# Nanobody swaps against a TerB family protein

The target is a TerB family tellurite resistance protein from Bacteroidales.

Target sequence: MNVIFNKQEKYAIVSVLIKIMEADGIIDPHEVEFLDRVLVDLNISEQEMEIIQEYDFGQDTAIIRQLSVEKLKIAKQLFTNMAESDGYSDPRELEIINTLGAL

Starting nanobody, numbered sequentially along its chain: DVQLQESGGGLVQAGGSLRLSCAASGSSIDGPYVGWWRQAPGKEREFVARIIRSAFIKLADSVKGRFTISIDSAENTLALQMNRLKPEDTAVYYCFAVGSSEYWGQGTQVTVSS

Co-folded model of the target and the binder:
């Protein structure tokens, strides 16, 4: 990727991905595998994971809404990939994506 | 295939402590997603705690500050340390893991008396 996310942007993206993964209370192995790949790609450390756990949906929303057009496109693709990782999109997962912005 | 076996449940007085263990066989316990769920009589199963990739720890709000989740790689076990137990913590506690499939243990009873 040619786009560089800052720390708060990375944290909000990972926070949203975890919320999507856990939205229906069912954890799919493909979702967990996808999250692992994103953590590596964004170079998220174990200490940073503790910070990310403190992010609530309001903080996530505020950060995501301020992304540039290019960054927002990439973030939305990541959210969609998480929601579709098992080949099925749950309505609760899609609602999170829609709430973050039909932006 | 993965087999999960819980242990460490029992009867304890309010304010006391218990340590639950979940032993894995057929695979490593430090897989991508491991945790604990509980079910009280007449209620739906509810989330207690989980670890993603041995790093992302989340606890339910009702147990935050009282419970601690950890992995013991040497014993190949997932642990739940439960402190300052309350009667509302009474439930069957289930170990849960996600790997190539979903795996659940058989459960261990925790009873907290007032």
């Amino acid at each position: 990727m040619n786009v560089i996310f800052n720390k708060q942007e990375k944290y909000a993206i990972v926070s949203v991905l975890i919320k999507i993964m856990e939205a229906d209370g069912i954890i799919d192995p493909h979702e967990v595998e996808f999250l692992d790949r994103v953590l590596v790609d964004l170079n998220i450390s174990e200490q940073e994971m503790e910070i990310i756990q403190e992010y609530d949906f309001g903080q996530d929303t505020a950060i995501i809404r301020q992304l540039s057009v290019e960054k927002l496109k990439i973030a939305k693709q990541l959210f969609t990939n998480m929601a579709e990782s098992d080949g099925y999109s749950d309505p609760r997962e899609l609602e999170i994506i829609n709430t973050l912005g039909a932006l | 295939d993965v087999q999960l076996q819980e242990s460490g449940g029992g009867l304890v007085q309010a304010g006391g402590s218990l340590r639950l263990s979940c032993a894995a066989s057929g695979s490593s316990i430090d897989g991508p997603y491991v945790g604990w769920w509980r079910q009280a009589p007449g209620k739906e199963r509810e989330f207690v705690a989980r670890i993603i990739r041995s790093a992302f720890i989340k606890l339910a709000d009702s147990v935050k500050g009282r419970f601690t989740i950890s992995i013991d790689s040497a014993e190949n076990t997932l642990a739940l340390q439960m402190n300052r137990l309350k009667p509302e913590d009474t439930a069957v506690y289930y170990c849960f893991a996600v790997g190539s499939s979903e795996y659940w243990g058989q459960g261990t009873q925790v009873t907290v008396s007032s």

Every structure and outcome here is a model's prediction, not a laboratory measurement.

## CDR1 and CDR2

Problem: Trial 1 makes p.Ala55Leu in the binder's CDR2. How does it compare with the parent, the best design so far?

Solution: It ranks about the same, so the parent stays. Neither design docks convincingly, leaving no reliable contacts to compare.

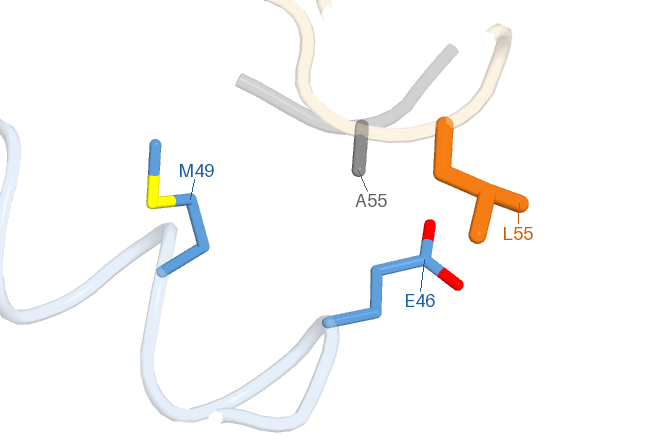
The p.Ala55Leu swap with target Glu46 and Met49, showing the old side chain in gray, the new in orange and target residues in blue. The close-ups each come from a single predicted structure, whose polar contacts are dashed; a bond that most other predictions lack is treated as absent in the text.

Problem: What follows from p.Ile52Lys + p.Phe56Tyr, both in CDR2, in trial 2?

Solution: The pair ranks worse and is dropped. It adds a charge and a hydroxyl to hydrophobic positions, but with placement still uncertain, neither can be singled out.

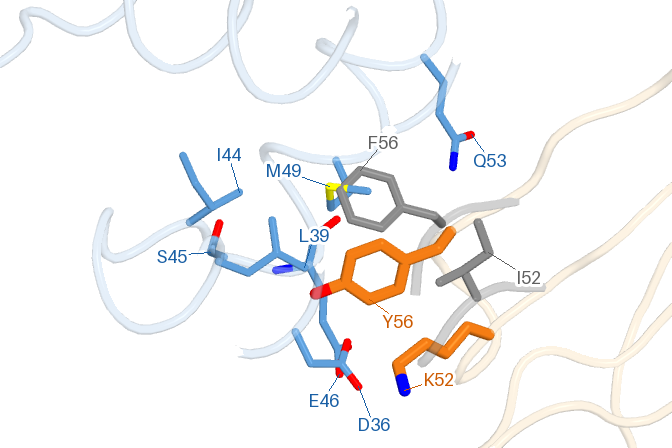
The p.Ile52Lys + p.Phe56Tyr swaps with target Asp36, Leu39, Glu46 and Met49.

Problem: How does p.Tyr33Gln in CDR1 fare in trial 3?

Solution: It scores below the parent. Glutamine can hydrogen bond but lacks tyrosine's ring, which may matter, although no dependable pose shows why.

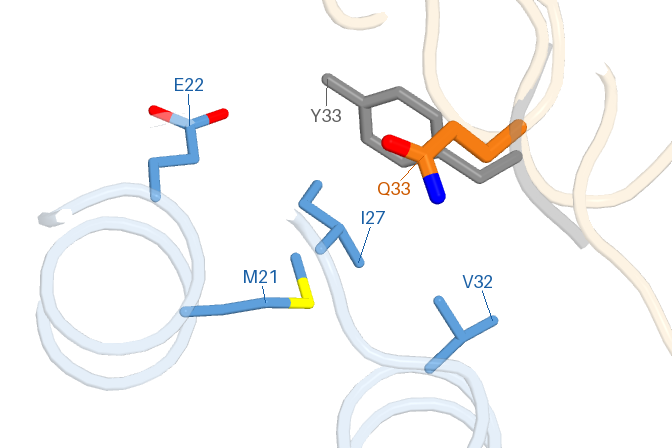
The p.Tyr33Gln swap with target Met21, Glu22, Ile27 and Val32.

Problem: What about p.Tyr33Gly in trial 4?

Solution: This is also predicted to bind worse. Docking remains unsettled, but both results suggest that the aromatic side chain contributes something.

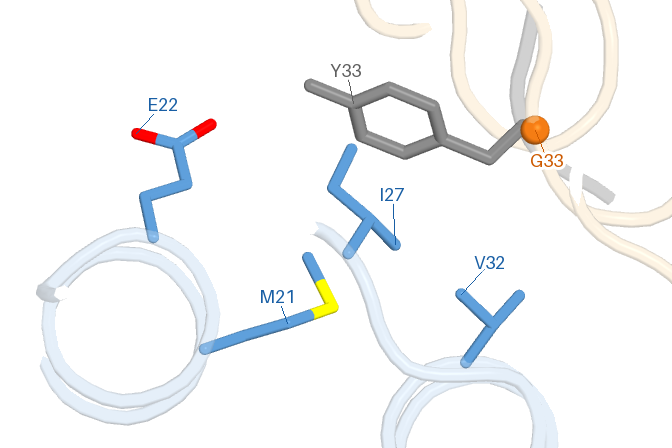
The p.Tyr33Gly swap with target Met21, Glu22, Ile27 and Val32.

Problem: Trial 5 tests p.Ile52Val in CDR2. What does one carbon fewer do?

Solution: The swap is computed to be unfavorable. Valine may fill less of a hydrophobic space, though no trustworthy contacts confirm this.

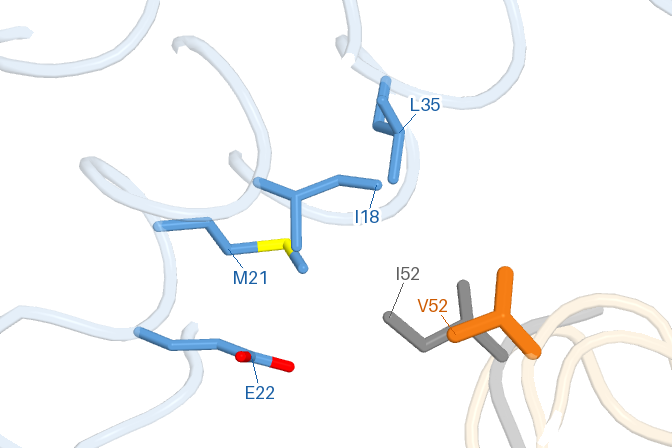
The p.Ile52Val swap with target Ile18, Met21, Glu22 and Leu35.

## CDR3 and its partner loops

Problem: How does trial 6, p.Tyr33Leu + p.Arg53Tyr + p.Ala55Gly + p.Val98Asp, rank?

Solution: It ranks worse. With all three CDRs altered and no settled pose, the cause stays open.

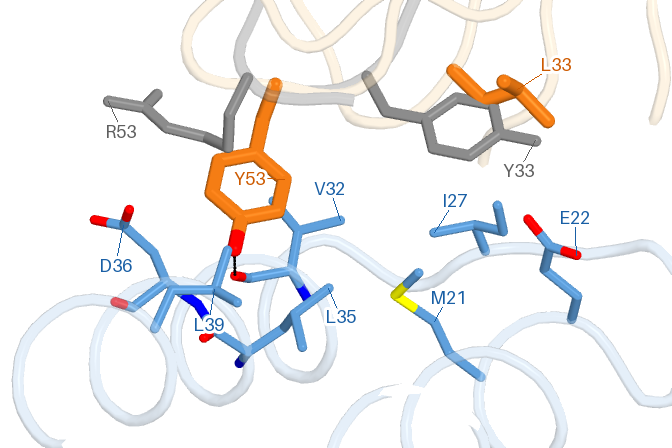
The p.Tyr33Leu + p.Arg53Tyr swaps with target Glu22, Ile27, Asp36 and Leu39.

Problem: What is the effect of p.Pro32Leu + p.Phe96Pro in trial 7?

Solution: The design scores below the parent. Removing a proline from CDR1 and adding one to CDR3 could reshape both loops, but the placement is too uncertain to tell.

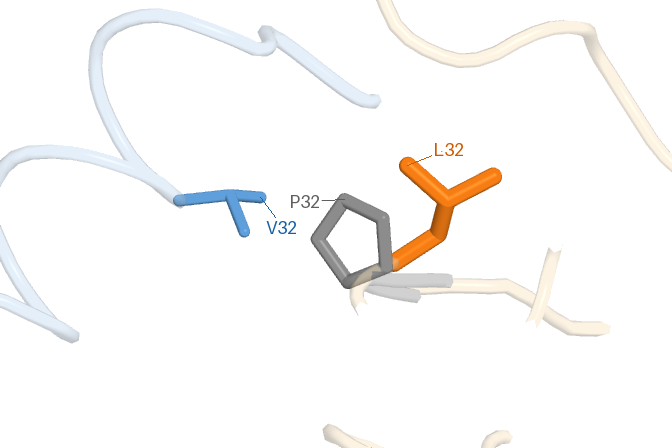
The p.Pro32Leu swap with target Val32.

Problem: Trial 8 makes p.Glu102Gln in CDR3. What happens?

Solution: It is predicted to bind better and becomes the parent. A defined pose emerges, in which Gln102 lies against target Ile27 and hydrogen bonds to its backbone. Glutamine's amide can donate a hydrogen bond, as charged glutamate cannot. Losing the negative charge may also help near target Asp28.

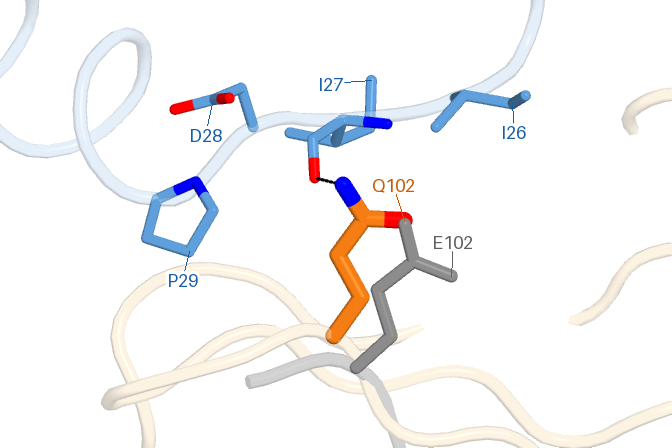
The p.Glu102Gln swap with target Ile26, Ile27, Asp28 and Pro29.

## CDR2, CDR1 and the target's helices

Problem: How does p.Phe56Asn + p.Ile57Val in CDR2 compare in trial 9?

Solution: The modelled interaction gets much stronger, and both swaps are carried forward. Phe56 rested on target Glu46 and Met49, whereas Asn56 hydrogen bonds to the Met49 backbone and packs against Met49 and Gln53. Position 57 keeps its backbone hydrogen bond to target Gln53.

Elsewhere, binder Ile52 now meets target Met49, Arg53 meets target Leu39, and Lys58 forms a salt bridge with target Glu22, while Gln102 loses its packing on target Ile27. The smaller, polar asparagine may let CDR2 seat more closely, but the swaps are not tested separately.

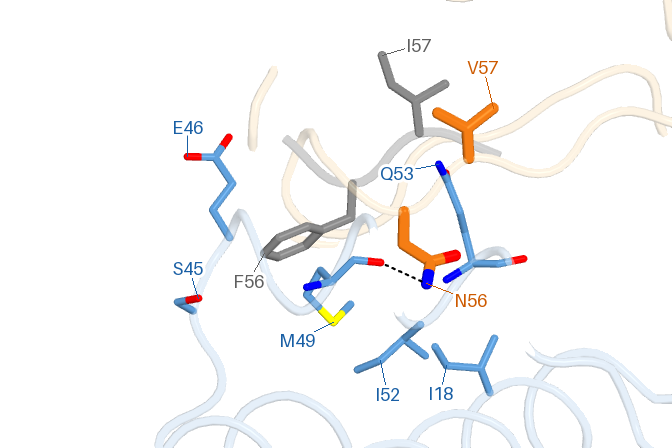
The p.Phe56Asn + p.Ile57Val swaps with target Glu46, Met49, Ile52 and Gln53.

Problem: What does p.Tyr33Phe + p.Ser54Phe do in trial 10?

Solution: It ranks far worse. Tyr33 packs against target Met21, Glu22 and Ile27 and hydrogen bonds to Glu22. Phe33, lacking the hydroxyl, keeps only Met21 and Ile27. Phe54 presses on target Glu46, which serine only grazed. The lost bond and the hydrophobic bulk beside a charge are both plausible causes.

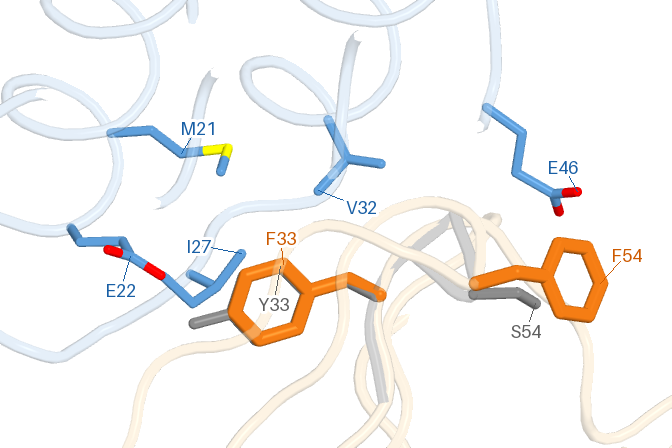
The p.Tyr33Phe + p.Ser54Phe swaps with target Met21, Glu22, Ile27 and Glu46.

Problem: Trial 11 pairs p.Ala55Gly + p.Val57Leu. Where does it land?

Solution: It scores below the parent. Ala55 packs against target Glu46, while glycine merely brushes Glu46, Met49, Glu50 and Gln53. Leu57 retains the backbone bond to target Gln53, and Gln102 gains contact with target Pro29. Losing alanine's methyl may loosen the fit, though leucine could contribute too.

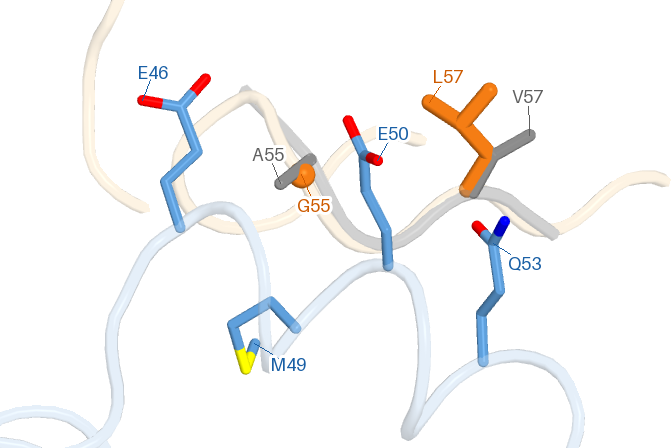
The p.Ala55Gly + p.Val57Leu swaps with target Glu46, Met49, Glu50 and Gln53.

Problem: What comes of p.Tyr33His + p.Asn56Leu in trial 12?

Solution: The pair is predicted to bind far worse, and the pose becomes unreliable. Histidine is shorter than tyrosine and may not reach target Glu22. Leucine has no side-chain group that could bond to the target's Met49 backbone. Either could be responsible.

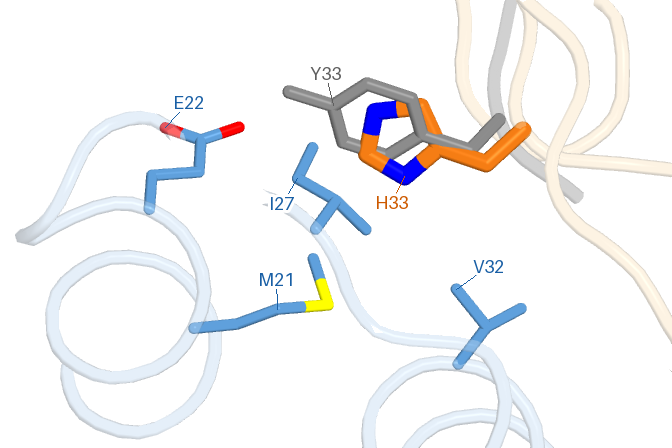
The p.Tyr33His swap with target Met21, Glu22, Ile27 and Val32.

Problem: How does trial 13, p.Tyr33Arg + p.Phe96Lys, fare?

Solution: It is computed to be strongly unfavorable, with no clear docking. Both of the parent's rings lie against target Ile27. Flexible, charged side chains probably suit that hydrophobic spot poorly, even with target Glu22 nearby.

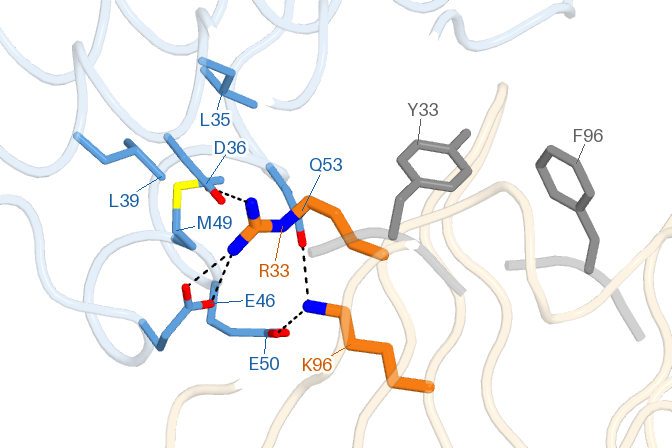
The p.Tyr33Arg + p.Phe96Lys swaps with target Leu35, Asp36, Leu39 and Glu46.

## CDR3 beside target Pro29

Problem: What does p.Ser100Ala change in trial 14?

Solution: The ranking is essentially unchanged, and the parent stays. Serine and alanine both just skim target Pro29, so the hydroxyl seems dispensable.

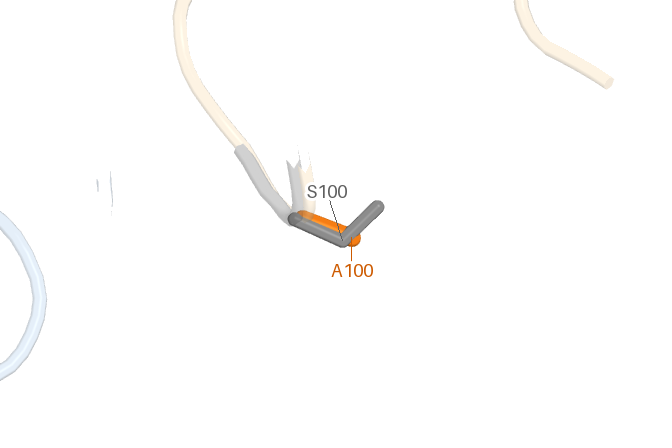
The p.Ser100Ala swap, with no target residue close enough to draw.

Problem: And the neighboring p.Ser101Met in trial 15?

Solution: It scores level with the parent and is not kept. Despite its length, methionine makes only the same glancing contact with target Pro29.

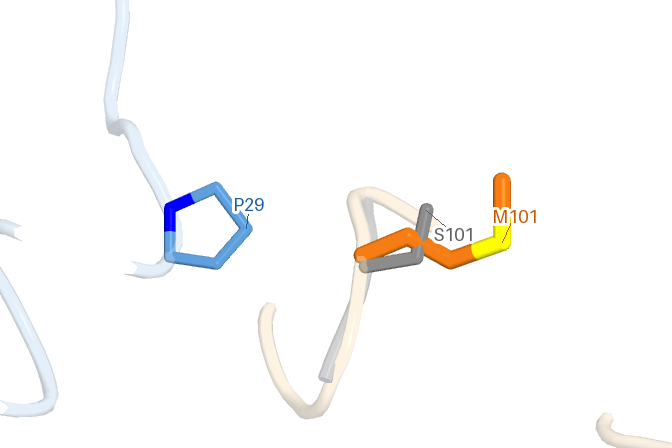
The p.Ser101Met swap with target Pro29.

## Across the three loops

Problem: How does p.Pro32Ser + p.Tyr33Phe + p.Ile52Thr + p.Gly99Arg rank in trial 16?

Solution: It ranks far worse, and the binder has no firm placement. In the parent, Pro32 packs against target Val32, Ile52 packs against target Ile18 and Met49, and Gly99 grazes target Pro29. The swaps make two hydrophobic contacts more polar, remove the hydroxyl that bonds to target Glu22 and add a bulky charge. Their effects cannot be separated.

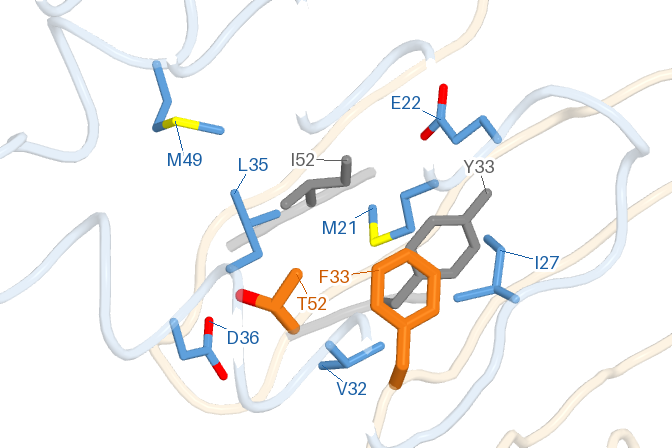
The p.Tyr33Phe + p.Ile52Thr swaps with target Met21, Glu22, Ile27 and Met49.

Problem: What results from p.Gly31Phe + p.Tyr33Trp + p.Ser54Gly + p.Val57Ile in trial 17?

Solution: The design scores above the parent and replaces it. Trp33 keeps the hydrogen bond to target Glu22 and the packing on Ile27, though it no longer packs on Met21 or Glu22. Like tyrosine, it combines a large aromatic surface with a hydrogen bond donor.

Position 31 has no consistent target contact before or after, Gly54 grazes target Glu46 as serine did, and the restored Ile57 keeps the backbone bond to target Gln53. These contacts do not explain the gain, and no single swap can claim it.

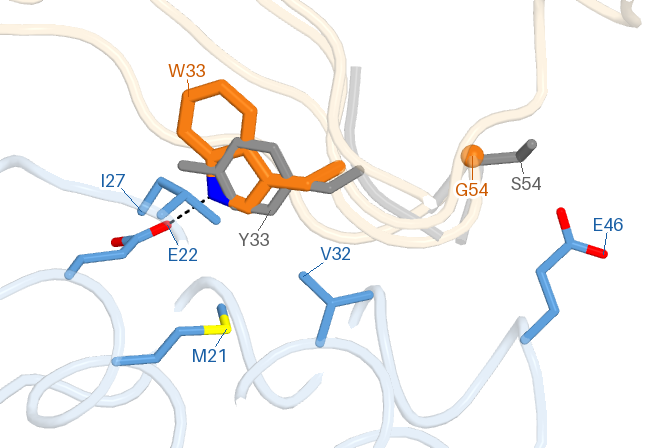
The p.Tyr33Trp + p.Ser54Gly swaps with target Met21, Glu22, Ile27 and Glu46.

Problem: What does p.Gly99Ser in CDR3 do in trial 18?

Solution: It ranks about even, so the parent stands. Both residues make only faint contact with target Pro29, suggesting room for a small side chain but no benefit.

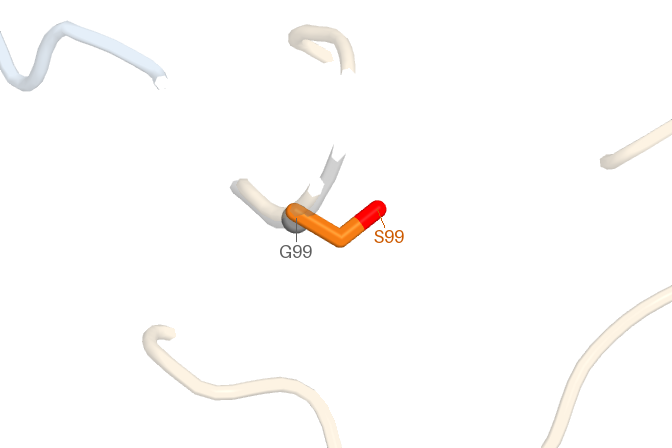
The p.Gly99Ser swap, with no target residue close enough to draw.

## The complete interface

The best design comes from trial 17. It ranks far better than the start, has a confidently predicted interface and carries p.Gly31Phe + p.Tyr33Trp + p.Ser54Gly + p.Phe56Asn + p.Glu102Gln.

Final sequence: DVQLQESGGGLVQAGGSLRLSCAASGSSIDFPWVGWWRQAPGKEREFVARIIRGANIKLADSVKGRFTISIDSAENTLALQMNRLKPEDTAVYYCFAVGSSQYWGQGTQVTVSS

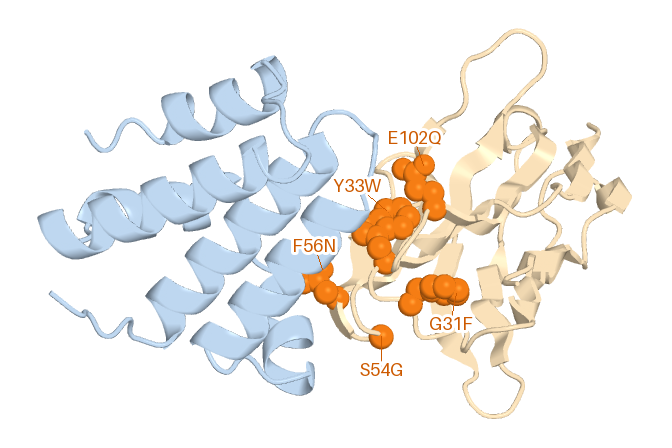
The final complex, with the target pale blue, the binder pale orange and side chains that differ from the start as orange spheres.

The predictions favor hydrophobic cover for the target's Ile27, Pro29 and Val32, supplied by binder Pro32, Trp33, Phe96 and Val98, with framework Trp37 against target Gly25. Binder position 33 appears to need a large aromatic residue that can also hydrogen bond to target Glu22. At binder position 102, neutral glutamine is favored over glutamate and bonds to the target's Ile27 backbone.

In CDR2, the favored design places hydrophobic Ile52 against target Ile18 and Met49, Ala55 against target Glu46, and polar Asn56 at the target's Met49 backbone. Position 57 bonds to target Gln53 through its own backbone. Positive side chains meet the target's acids: Arg50 and Lys58 pair with Glu22, and Arg53 with Asp36.

The predictions argue against shrinking binder Ile52 or removing the ring at position 33. Less certainly, because these come from combined swaps, they disfavor charge at 96, phenylalanine at 33 or 54, glycine at 55 and large hydrophobic residues at 56. Single swaps at positions 99 to 101 make little difference.